# Reading a minibinder interface: a BcpO-related repeat protein

The target is a BcpO-related WXXGXW repeat protein from a Flavobacteriales bacterium.

Target sequence: MKKTIFITAIFFCGLILPEAKSQVVVKVRPARPAVIVKKPAKAKRGHVWREGHWVYNGRKGRYVWRKGHWVKNRPGKVWVKGHWKKVPGGQRWVPGHWK

Starting design, an 82-residue minibinder: GNEEESEEESMEKIERVMDVVEDIAEELFKKNPPSLEIVDQIVNIIVRIGKAGGLSDEQFEEFVDMSIDEVLMMYEEALAAQ

Computed backbone of the complex, before any changes:
């Protein structure tokens, strides 16, 4: 019963569904942020720089900018940064991922 | 004021709290089969850790958003490794 309740709440809220990630198509890209956090010159041990990127905010109804930051490295994997992709109807943000 | 906390210092605070979350999530996915129940437990841990981390409301929101994104990637990786 507890598992069913937790799983139902997760699906109902749409919080963790893999397909719920930013896939929203827009006709016009959001404006470039006024301030971009650049990769620091000094590396952080055991970490990889994740560049600034877009995330769709359903509450605001638009993409919002997420600042660049360090994330824990995954040995044996390469970080692939996100980008805008042209699709029918406009463009969508393709999130970064490990490969 | 904000004169005492630069954008860089603000992100360092968030990153320190995220490091803790990433370590916990990694351990949980190693010790348990990946499942949405485990992810839900991690989300609850994210909220509790963020509240204890001395973050402003805006920093807390950023921390939660970034941490959930990371944990979902870890979950997908754990599923693929089954």
């Amino acid at each position: 019963m507890k598992k069913t309740i937790f799983i139902t709440a997760i699906f109902f809220c749409g919080l963790i569904l893999p397909e719920a990630k930013s896939q929203v198509v827009v006709k016009v890209r959001p404006a470039r942020p006024a301030v971009i956090v650049k990769k620091p010159a000094k590396a952080k041990r055991g970490h990889v720089w994740r560049e600034g990127h877009w995330v769709y905010n359903g509450r605001k109804g638009r993409y919002v900018w997420r600042k660049g930051h360090w994330v824990k490295n995954r040995p044996g994997k390469v970080w692939v940064k996100g980008h805008w992709k042209k699709v029918p109807g406009g463009q969508r943000w393709v999130p970064g991922h490990w490969k | 004021g904000n004169e005492e906390e630069s954008e860089e210092e603000s992100m360092e605070k968030i990153e320190r709290v995220m490091d803790v979350v990433e370590d916990i999530a990694e351990e949980l996915f190693k010790k348990n089969p990946p499942s949405l129940e485990i992810v839900d437990q991690i989300v609850n841990i994210i909220v509790r850790i963020g509240k204890a981390g001395g973050l402003s409301d805006e920093q807390f929101e950023e921390f939660v958003d970034m941490s959930i994104d990371e944990v979902l990637m870890m979950y997908e990786e754990a599923l693929a490794a089954q």

The binder sits against the target mainly through helices 1 and 3. Their acidic side chains meet lysines and arginines, while binder M11, M18 and M66 gather around target H69. All structures and outcomes here come from a prediction model rather than measurement, so real binding may differ.

Each mutant is compared with the working design, the best so far. Changes always refer to the binder, and target residues are marked as such.

## 1. M11K

M11, in helix 1, rests against target K67 and H69. Is M11K predicted to help binding, hinder it, or neither?

Prediction: A major hindrance. The model finds no reliable pose. Swapping a flexible, nonpolar side chain for a positive one beside target K67 probably brings repulsion.

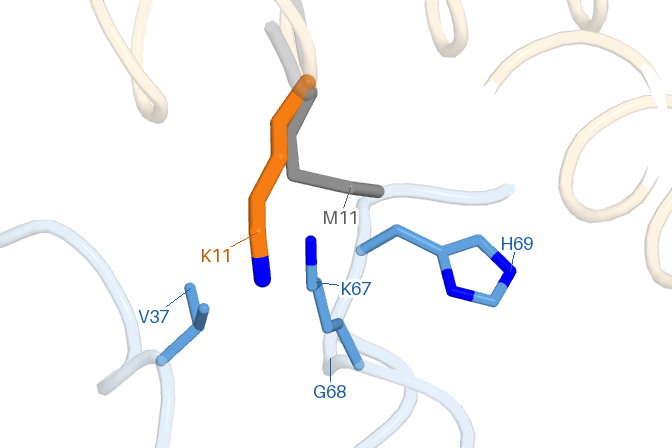
M11K overlaid on the earlier pose near target K67 and H69, with the old side chain gray, the new one orange and target residues blue. These views use one predicted model apiece and draw its polar contacts as dashes; a bond that most other predictions lack is treated as absent in the text.

## 2. E15N

E15, in helix 1, lies against target H69 and W70 and hydrogen-bonds to the latter's backbone. In the model, does E15N tighten or loosen the complex?

Prediction: It loosens it greatly, leaving no dependable pose. Asparagine can still hydrogen-bond, so the likely loss is negative charge facing a basic surface.

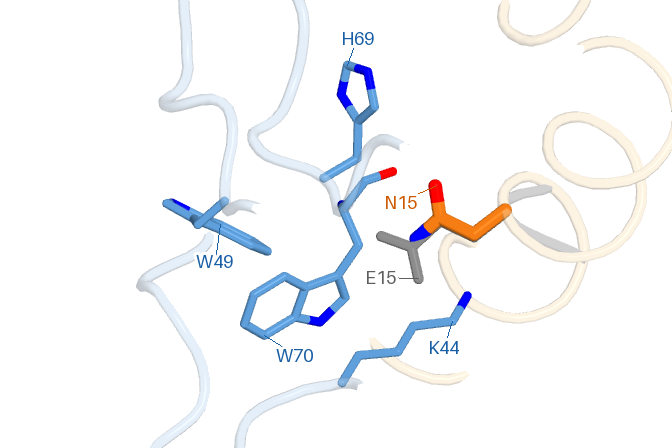
E15N overlaid on the earlier pose near target K44, H69 and W70.

## 3. E7D, D40E, L72I, E77H

E7 and E77 form salt bridges with target K67 and R74, respectively. L72 touches target I16, and D40 grazes target F6 and I10. Are these changes expected to improve or spoil binding?

Prediction: They spoil it badly, and the binder's placement becomes uncertain. Shortening one bridging acid and removing another may contribute, but no change is isolated.

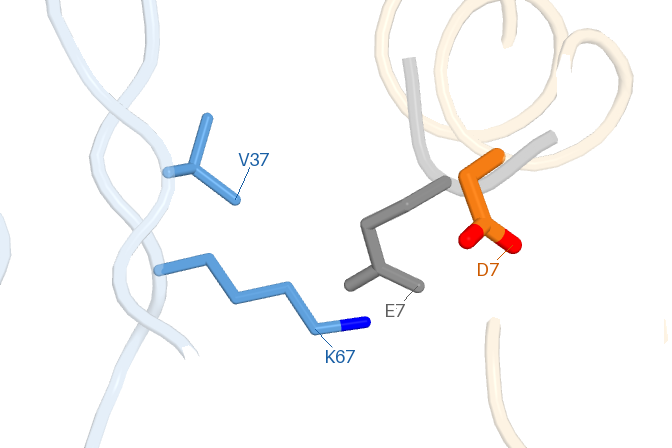
E7D overlaid on the earlier pose near target V37 and K67.

## 4. V47R, M66L, M73I

V47, in helix 2, has no lasting target contact. In helix 3, M66 leans on target R66 and H69, and M73 on target W79. What do these changes do to the modelled strength of the complex?

Prediction: They strengthen it, and all three enter the working design. L66 and I73 keep the same partners, and R47 has none. E70 gains a hydrogen bond to target H69 but loses its bridge to target R74, while M11 leaves target H69. Branched side chains, less floppy than methionine, may pack more economically, though the credit cannot be divided.

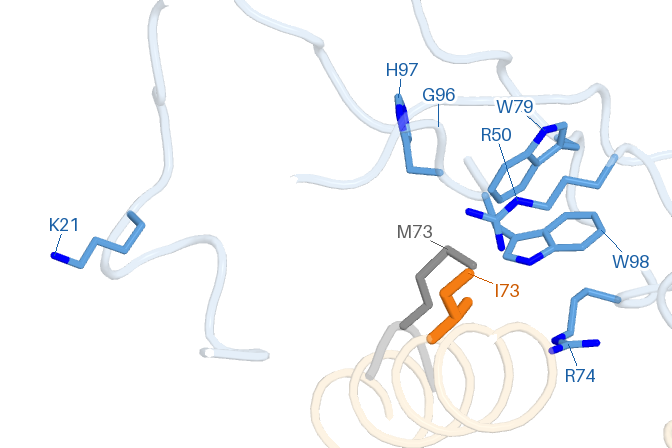
M73I among target R50, R74, W79 and G96.

## 5. M11D, D19E, D40E, D65Q

M11 touches target V37 and K67. D19 bridges to target K44 and hydrogen-bonds to target H47, D65 bridges to target R66, and D40 has no regular partner. Are these changes a predicted help, a hindrance, or neither?

Prediction: A severe hindrance, with no trustworthy pose. Losing nonpolar packing at 11 or charge at 65 could each be responsible.

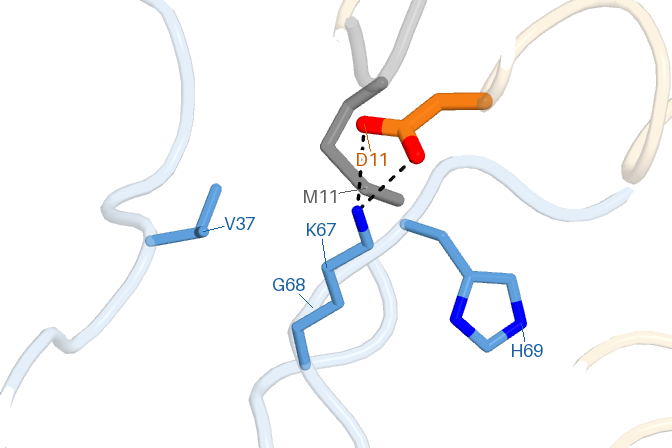
M11D near target V37, K67 and H69.

## 6. E22Q

E22, in helix 1, lies along target K72 and hydrogen-bonds to its backbone. Does E22Q tighten or loosen the modelled complex?

Prediction: It tightens it and is carried forward. Q22 keeps both interactions. Binder E15 replaces D19 in bridging to target K44, D19 settles against target H47, and E26 bridges to target R74. A backbone hydrogen bond needs no charge, so the amide may do the same job while easing repulsion among the binder's acids.

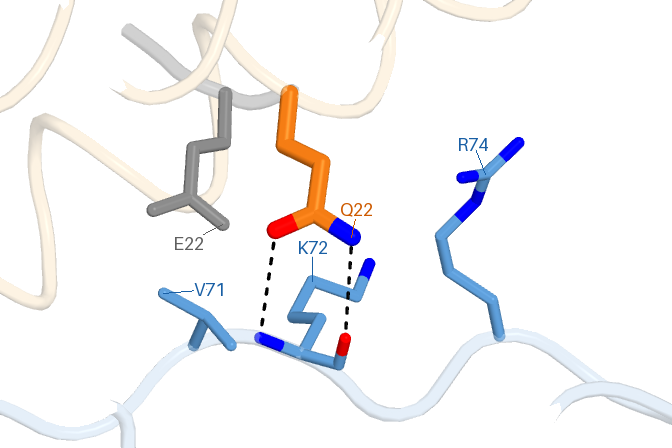
E22Q beside target V71, K72 and R74.

## 7. E15D, E37R, E70A, I73V

E15 engages target K44, H69 and W70, and E37 touches target F6. E70 bridges to target R50, hydrogen-bonds to target H69 and touches target V71, while I73 rests on target W79. Is this set expected to improve or spoil binding?

Prediction: It spoils it severely, and no pose is convincing. Alanine cannot make E70's polar bonds and valine offers less packing surface, but either explanation is tentative.

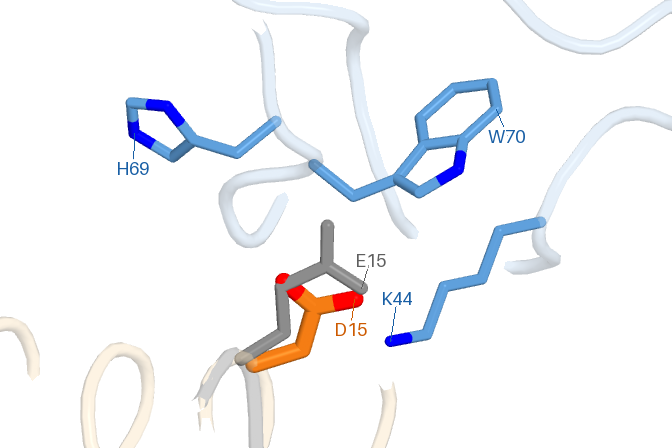
E15D overlaid on the earlier pose near target K44, H69 and W70.

## 8. M11F, E15Q, D23T

Along helix 1, M11 touches target K67, while E15 and D23 bridge to target K44 and K72, respectively. What do these changes do to the complex's computed strength?

Prediction: They weaken it sharply, leaving no reliable pose. Neutralizing the bridging acids is a plausible cause, although the rigid ring at 11 may also fit poorly.

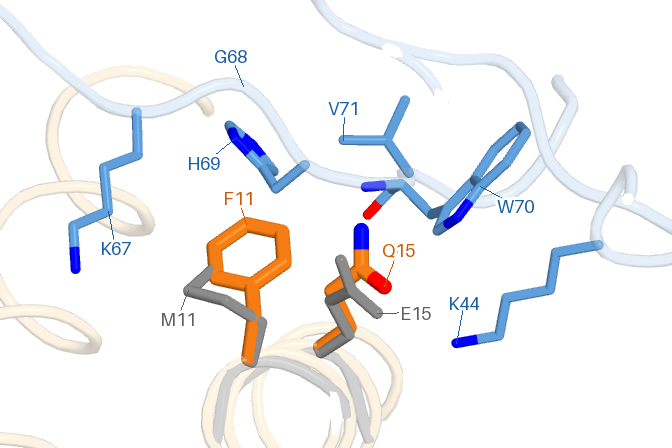
E15Q and M11F overlaid on the earlier pose near target K44, K67, H69 and W70.

## 9. D40G, L66F, E76D

D40 touches target F6 and I10, L66 meets target R66 and H69, and E76 lies against target K21. What is the predicted verdict on these changes: help, hindrance, or neither?

Prediction: Neither, really, so the working design stays. F66 keeps leucine's partners and adds target K67, while G40 and D76 lose steady contact. The pose shifts, parting E15 from target H69, E37 from target F6, and E62's packing from target K67. Position 66 seems to accept a larger hydrophobic group, though gains and losses may cancel.

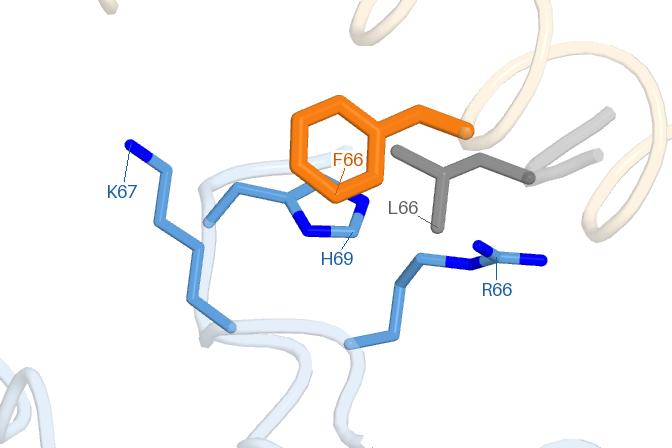
L66F beside target R66, K67 and H69.

## 10. L36P, E37Q, V43E, E70D

In helix 2, L36 touches target I10, E37 touches target F6, and V43 has no steady partner. In helix 3, E70 engages target R50, H69 and V71. In the model, do these changes tighten or loosen the complex?

Prediction: They tighten it, and all four join the working design. P36 and Q37 make no lasting contact, while E43 reaches target L15. D70 keeps the bridge to target R50 and the hydrogen bond to target H69, now packing on that histidine instead of target V71. D69 also settles against target H53. The shorter acid may seat helix 3 more snugly, but its contribution is not isolated.

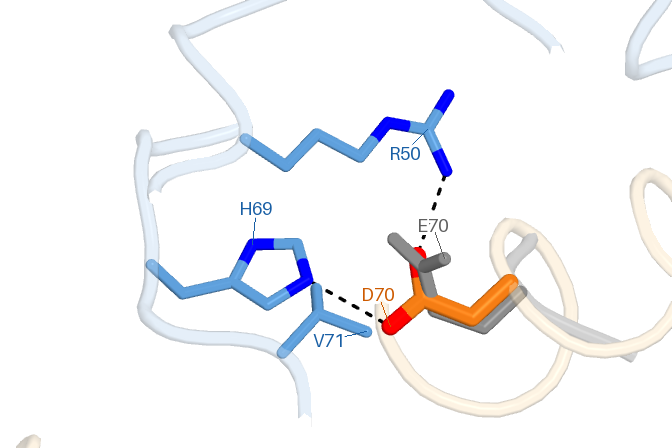
E70D beside target R50, H69 and V71.

## 11. D69T

D69, in helix 3, lies against target H53 and R66, hydrogen-bonding to the first and bridging to the second. Is D69T expected to improve or spoil binding?

Prediction: It spoils it badly. T69 only brushes target V55 and R66, the pose moves, and E76 stops packing on target K21. A neutral hydroxyl apparently cannot replace a carboxylate that serves both histidine and arginine.

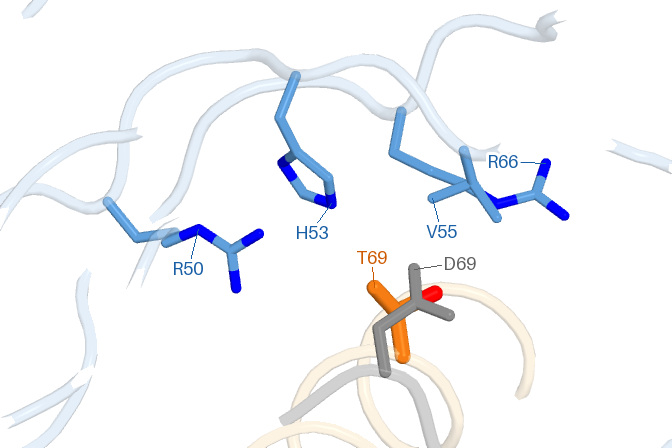
D69T among target R50, H53, V55 and R66.

## 12. E77A

E77, late in helix 3, bridges to target R74 and K77. What does E77A do to the predicted strength of the complex?

Prediction: It weakens it greatly. A77 has no steady partner and the binder shifts. E26 loses its bridge to target R74, D69 trades its bridge to target R66 for one to target R50, and D19 gains one to target K44. The acid at 77 probably anchors this end of the helix.

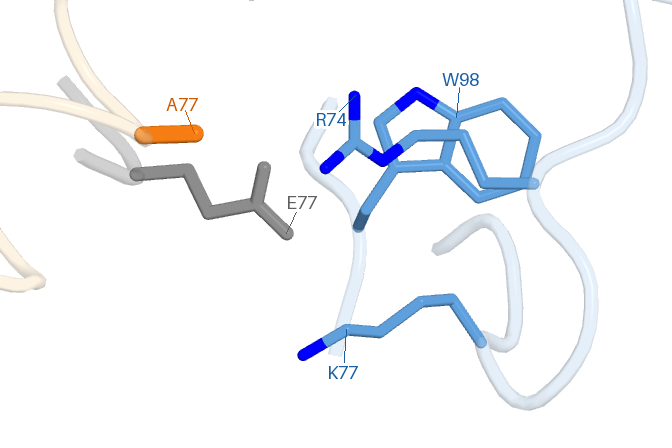
E77A near target R74, K77 and W98.

## 13. E15K, E62N, L66M

E15 bridges to target K44, E62 bridges to target K67, and L66 rests on target H69. Are these changes modelled as a help, a hindrance, or neither?

Prediction: A large hindrance, with no credible pose. Methionine occupied 66 in the starting design, so suspicion falls on the reversed charge at 15 and the lost charge at 62.

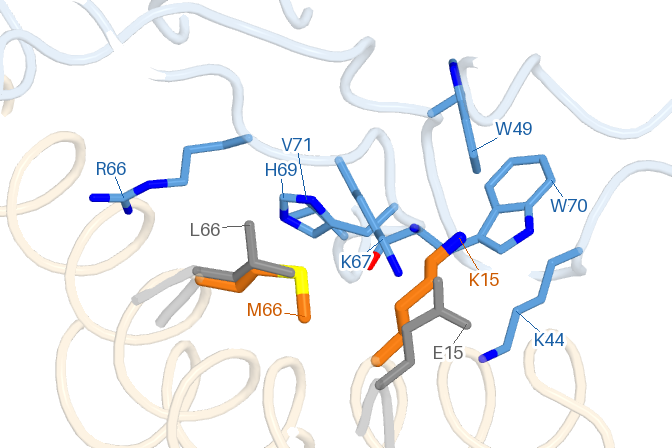
E15K and L66M overlaid on the earlier pose near target K44, R66, H69 and W70.

## 14. L66Q, D70Q, E76R

In helix 3, L66 and D70 both touch target H69. D70 also bridges to target R50, and E76 to target K21. Do these changes tighten or loosen the computed complex?

Prediction: They loosen it greatly. In a shifted pose, Q66 hydrogen-bonds to target H53 and the backbone of target K67, Q70 to target R50, and R76 to target S22. Meanwhile, D69 leaves target H53 and R66 for target R50. The new hydrogen bonds seemingly fail to repay the lost charge pairing and hydrophobic character.

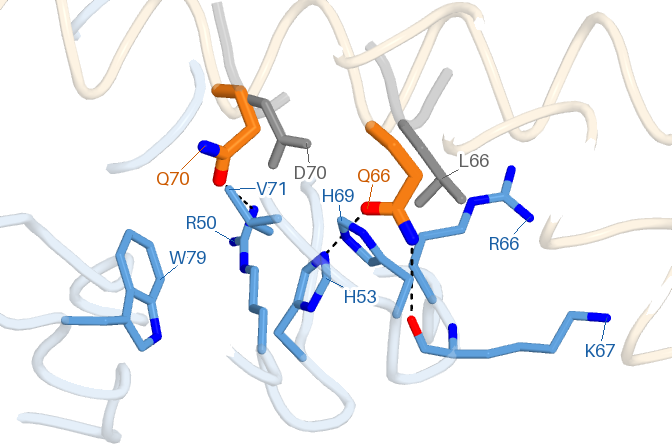
L66Q and D70Q among target R50, H53, R66 and H69.

## 15. E76R

E76 lies against target K21 and forms a salt bridge with it. Is E76R alone expected to improve or spoil binding?

Prediction: It spoils it. R76 rests on target P95 instead, the pose shifts, and D69 no longer packs on target H53. Mutant 9 tolerates losing contact at 76, so the added positive charge may be the problem. The drop is smaller than in mutant 14, suggesting that L66Q, D70Q or both add harm there.

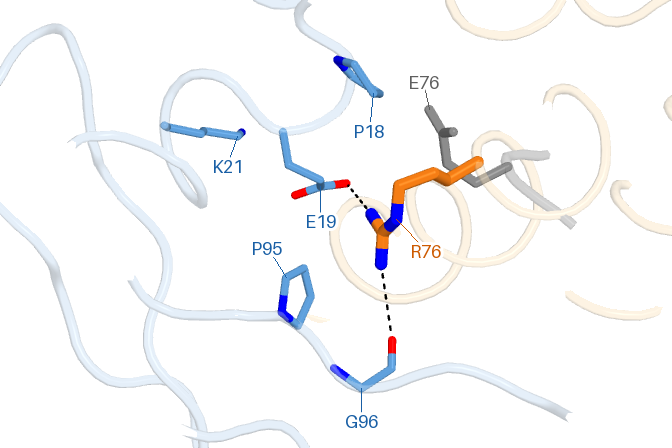
E76R near target E19, K21 and P95.

## 16. E15D

E15 bridges to target K44, lies against target H69 and W70, and hydrogen-bonds to the latter's backbone. What does E15D alone do to the modelled strength of the complex?

Prediction: Nothing notable, and the working design keeps E15. D15 holds only target K44. As the pose adjusts, Q22 takes over the backbone bond to target W70, and D19 also bridges to target K44. Set beside E15N, this suggests that charge matters more than length here. It also implies that mutant 7's decline involves its other changes.

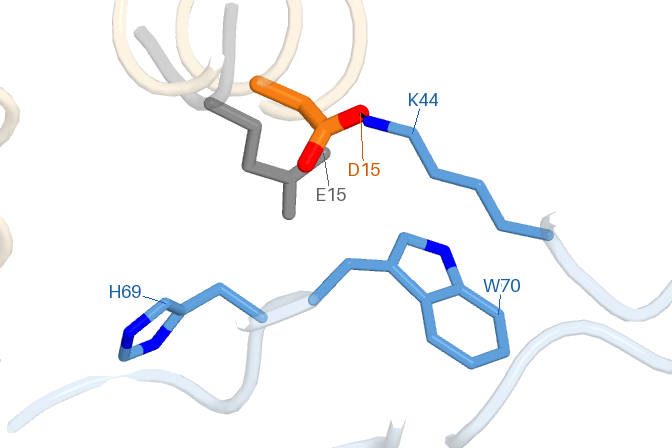
E15D beside target K44, H69 and W70.

## 17. E15I, E26K, P36W, E62Q

E15, E26 and E62 bridge to target K44, R74 and K67, respectively, while P36 has no regular partner. Is this set a predicted help, a hindrance, or neither?

Prediction: A major hindrance, and the model cannot place the binder reliably. Removing these acids, and turning one into a lysine, probably undermines attraction to the basic surface.

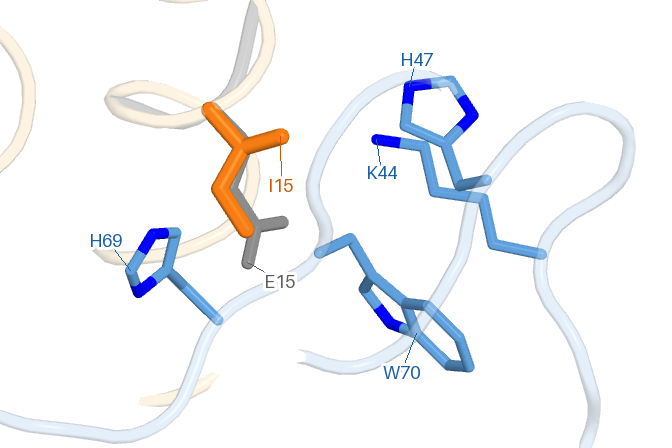
E15I overlaid on the earlier pose near target K44, H47, H69 and W70.

## 18. M11F, L66K, E77K

M11 now only skims target K67, G68 and H69. L66 rests on target H69, and E77 bridges to target R74 and K77. In the model, do these changes tighten or loosen the complex?

Prediction: They loosen it drastically, with no dependable pose. The new lysines probably repel nearby basic residues, and the ring's effect at 11 cannot be separated from theirs.

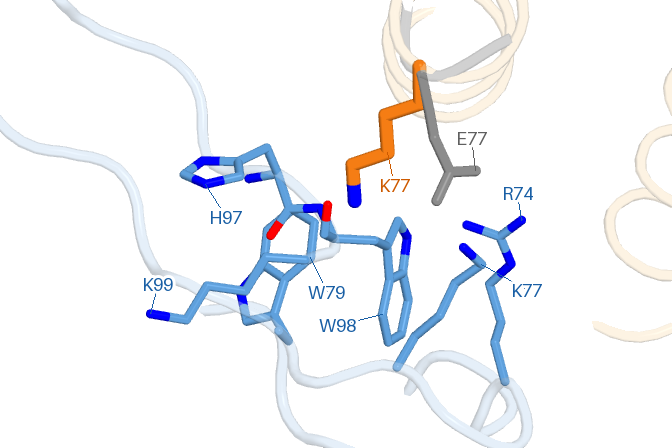
E77K overlaid on the earlier pose near target R74, K77 and W79.

## What this target wants from a binder

The best design is mutant 10, carrying E22Q, L36P, E37Q, V43E, V47R, M66L, E70D and M73I. It is predicted to bind far better than the start, with a confidently modelled interface.

Final sequence: GNEEESEEESMEKIERVMDVVQDIAEELFKKNPPSPQIVDQIENIIRRIGKAGGLSDEQFEEFVDLSIDDVLIMYEEALAAQ

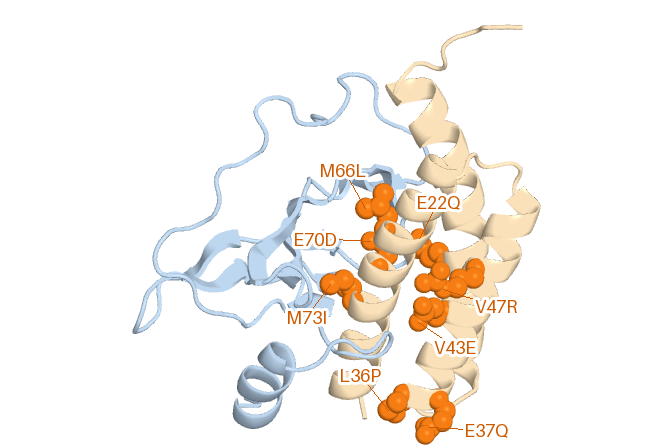
The final complex, with the target pale blue, the binder pale orange and side chains that differ from the start as orange spheres.

The predictions favor acids on helices 1 and 3 facing the target's basic residues. Single changes make the strongest case at binder position 15 (glutamate or aspartate, for target K44), D69 (for target H53 and R66) and E77 (for target R74 and K77). E7, D23, E26, E62, D70 and E76 extend that charge pairing, with less direct evidence that each is needed. At 22, which bonds to the target's backbone, neutral glutamine is preferred to glutamate.

Among these polar contacts, the predictions favor hydrophobic side chains: M18 and L66 against target H69, and I73 against target W79, although none is tested alone. Methionine is best retained at 11, since every mutant replacing it fares much worse. The model argues against positive charge at 11 or 76, and against neutralizing 15, 69 or 77.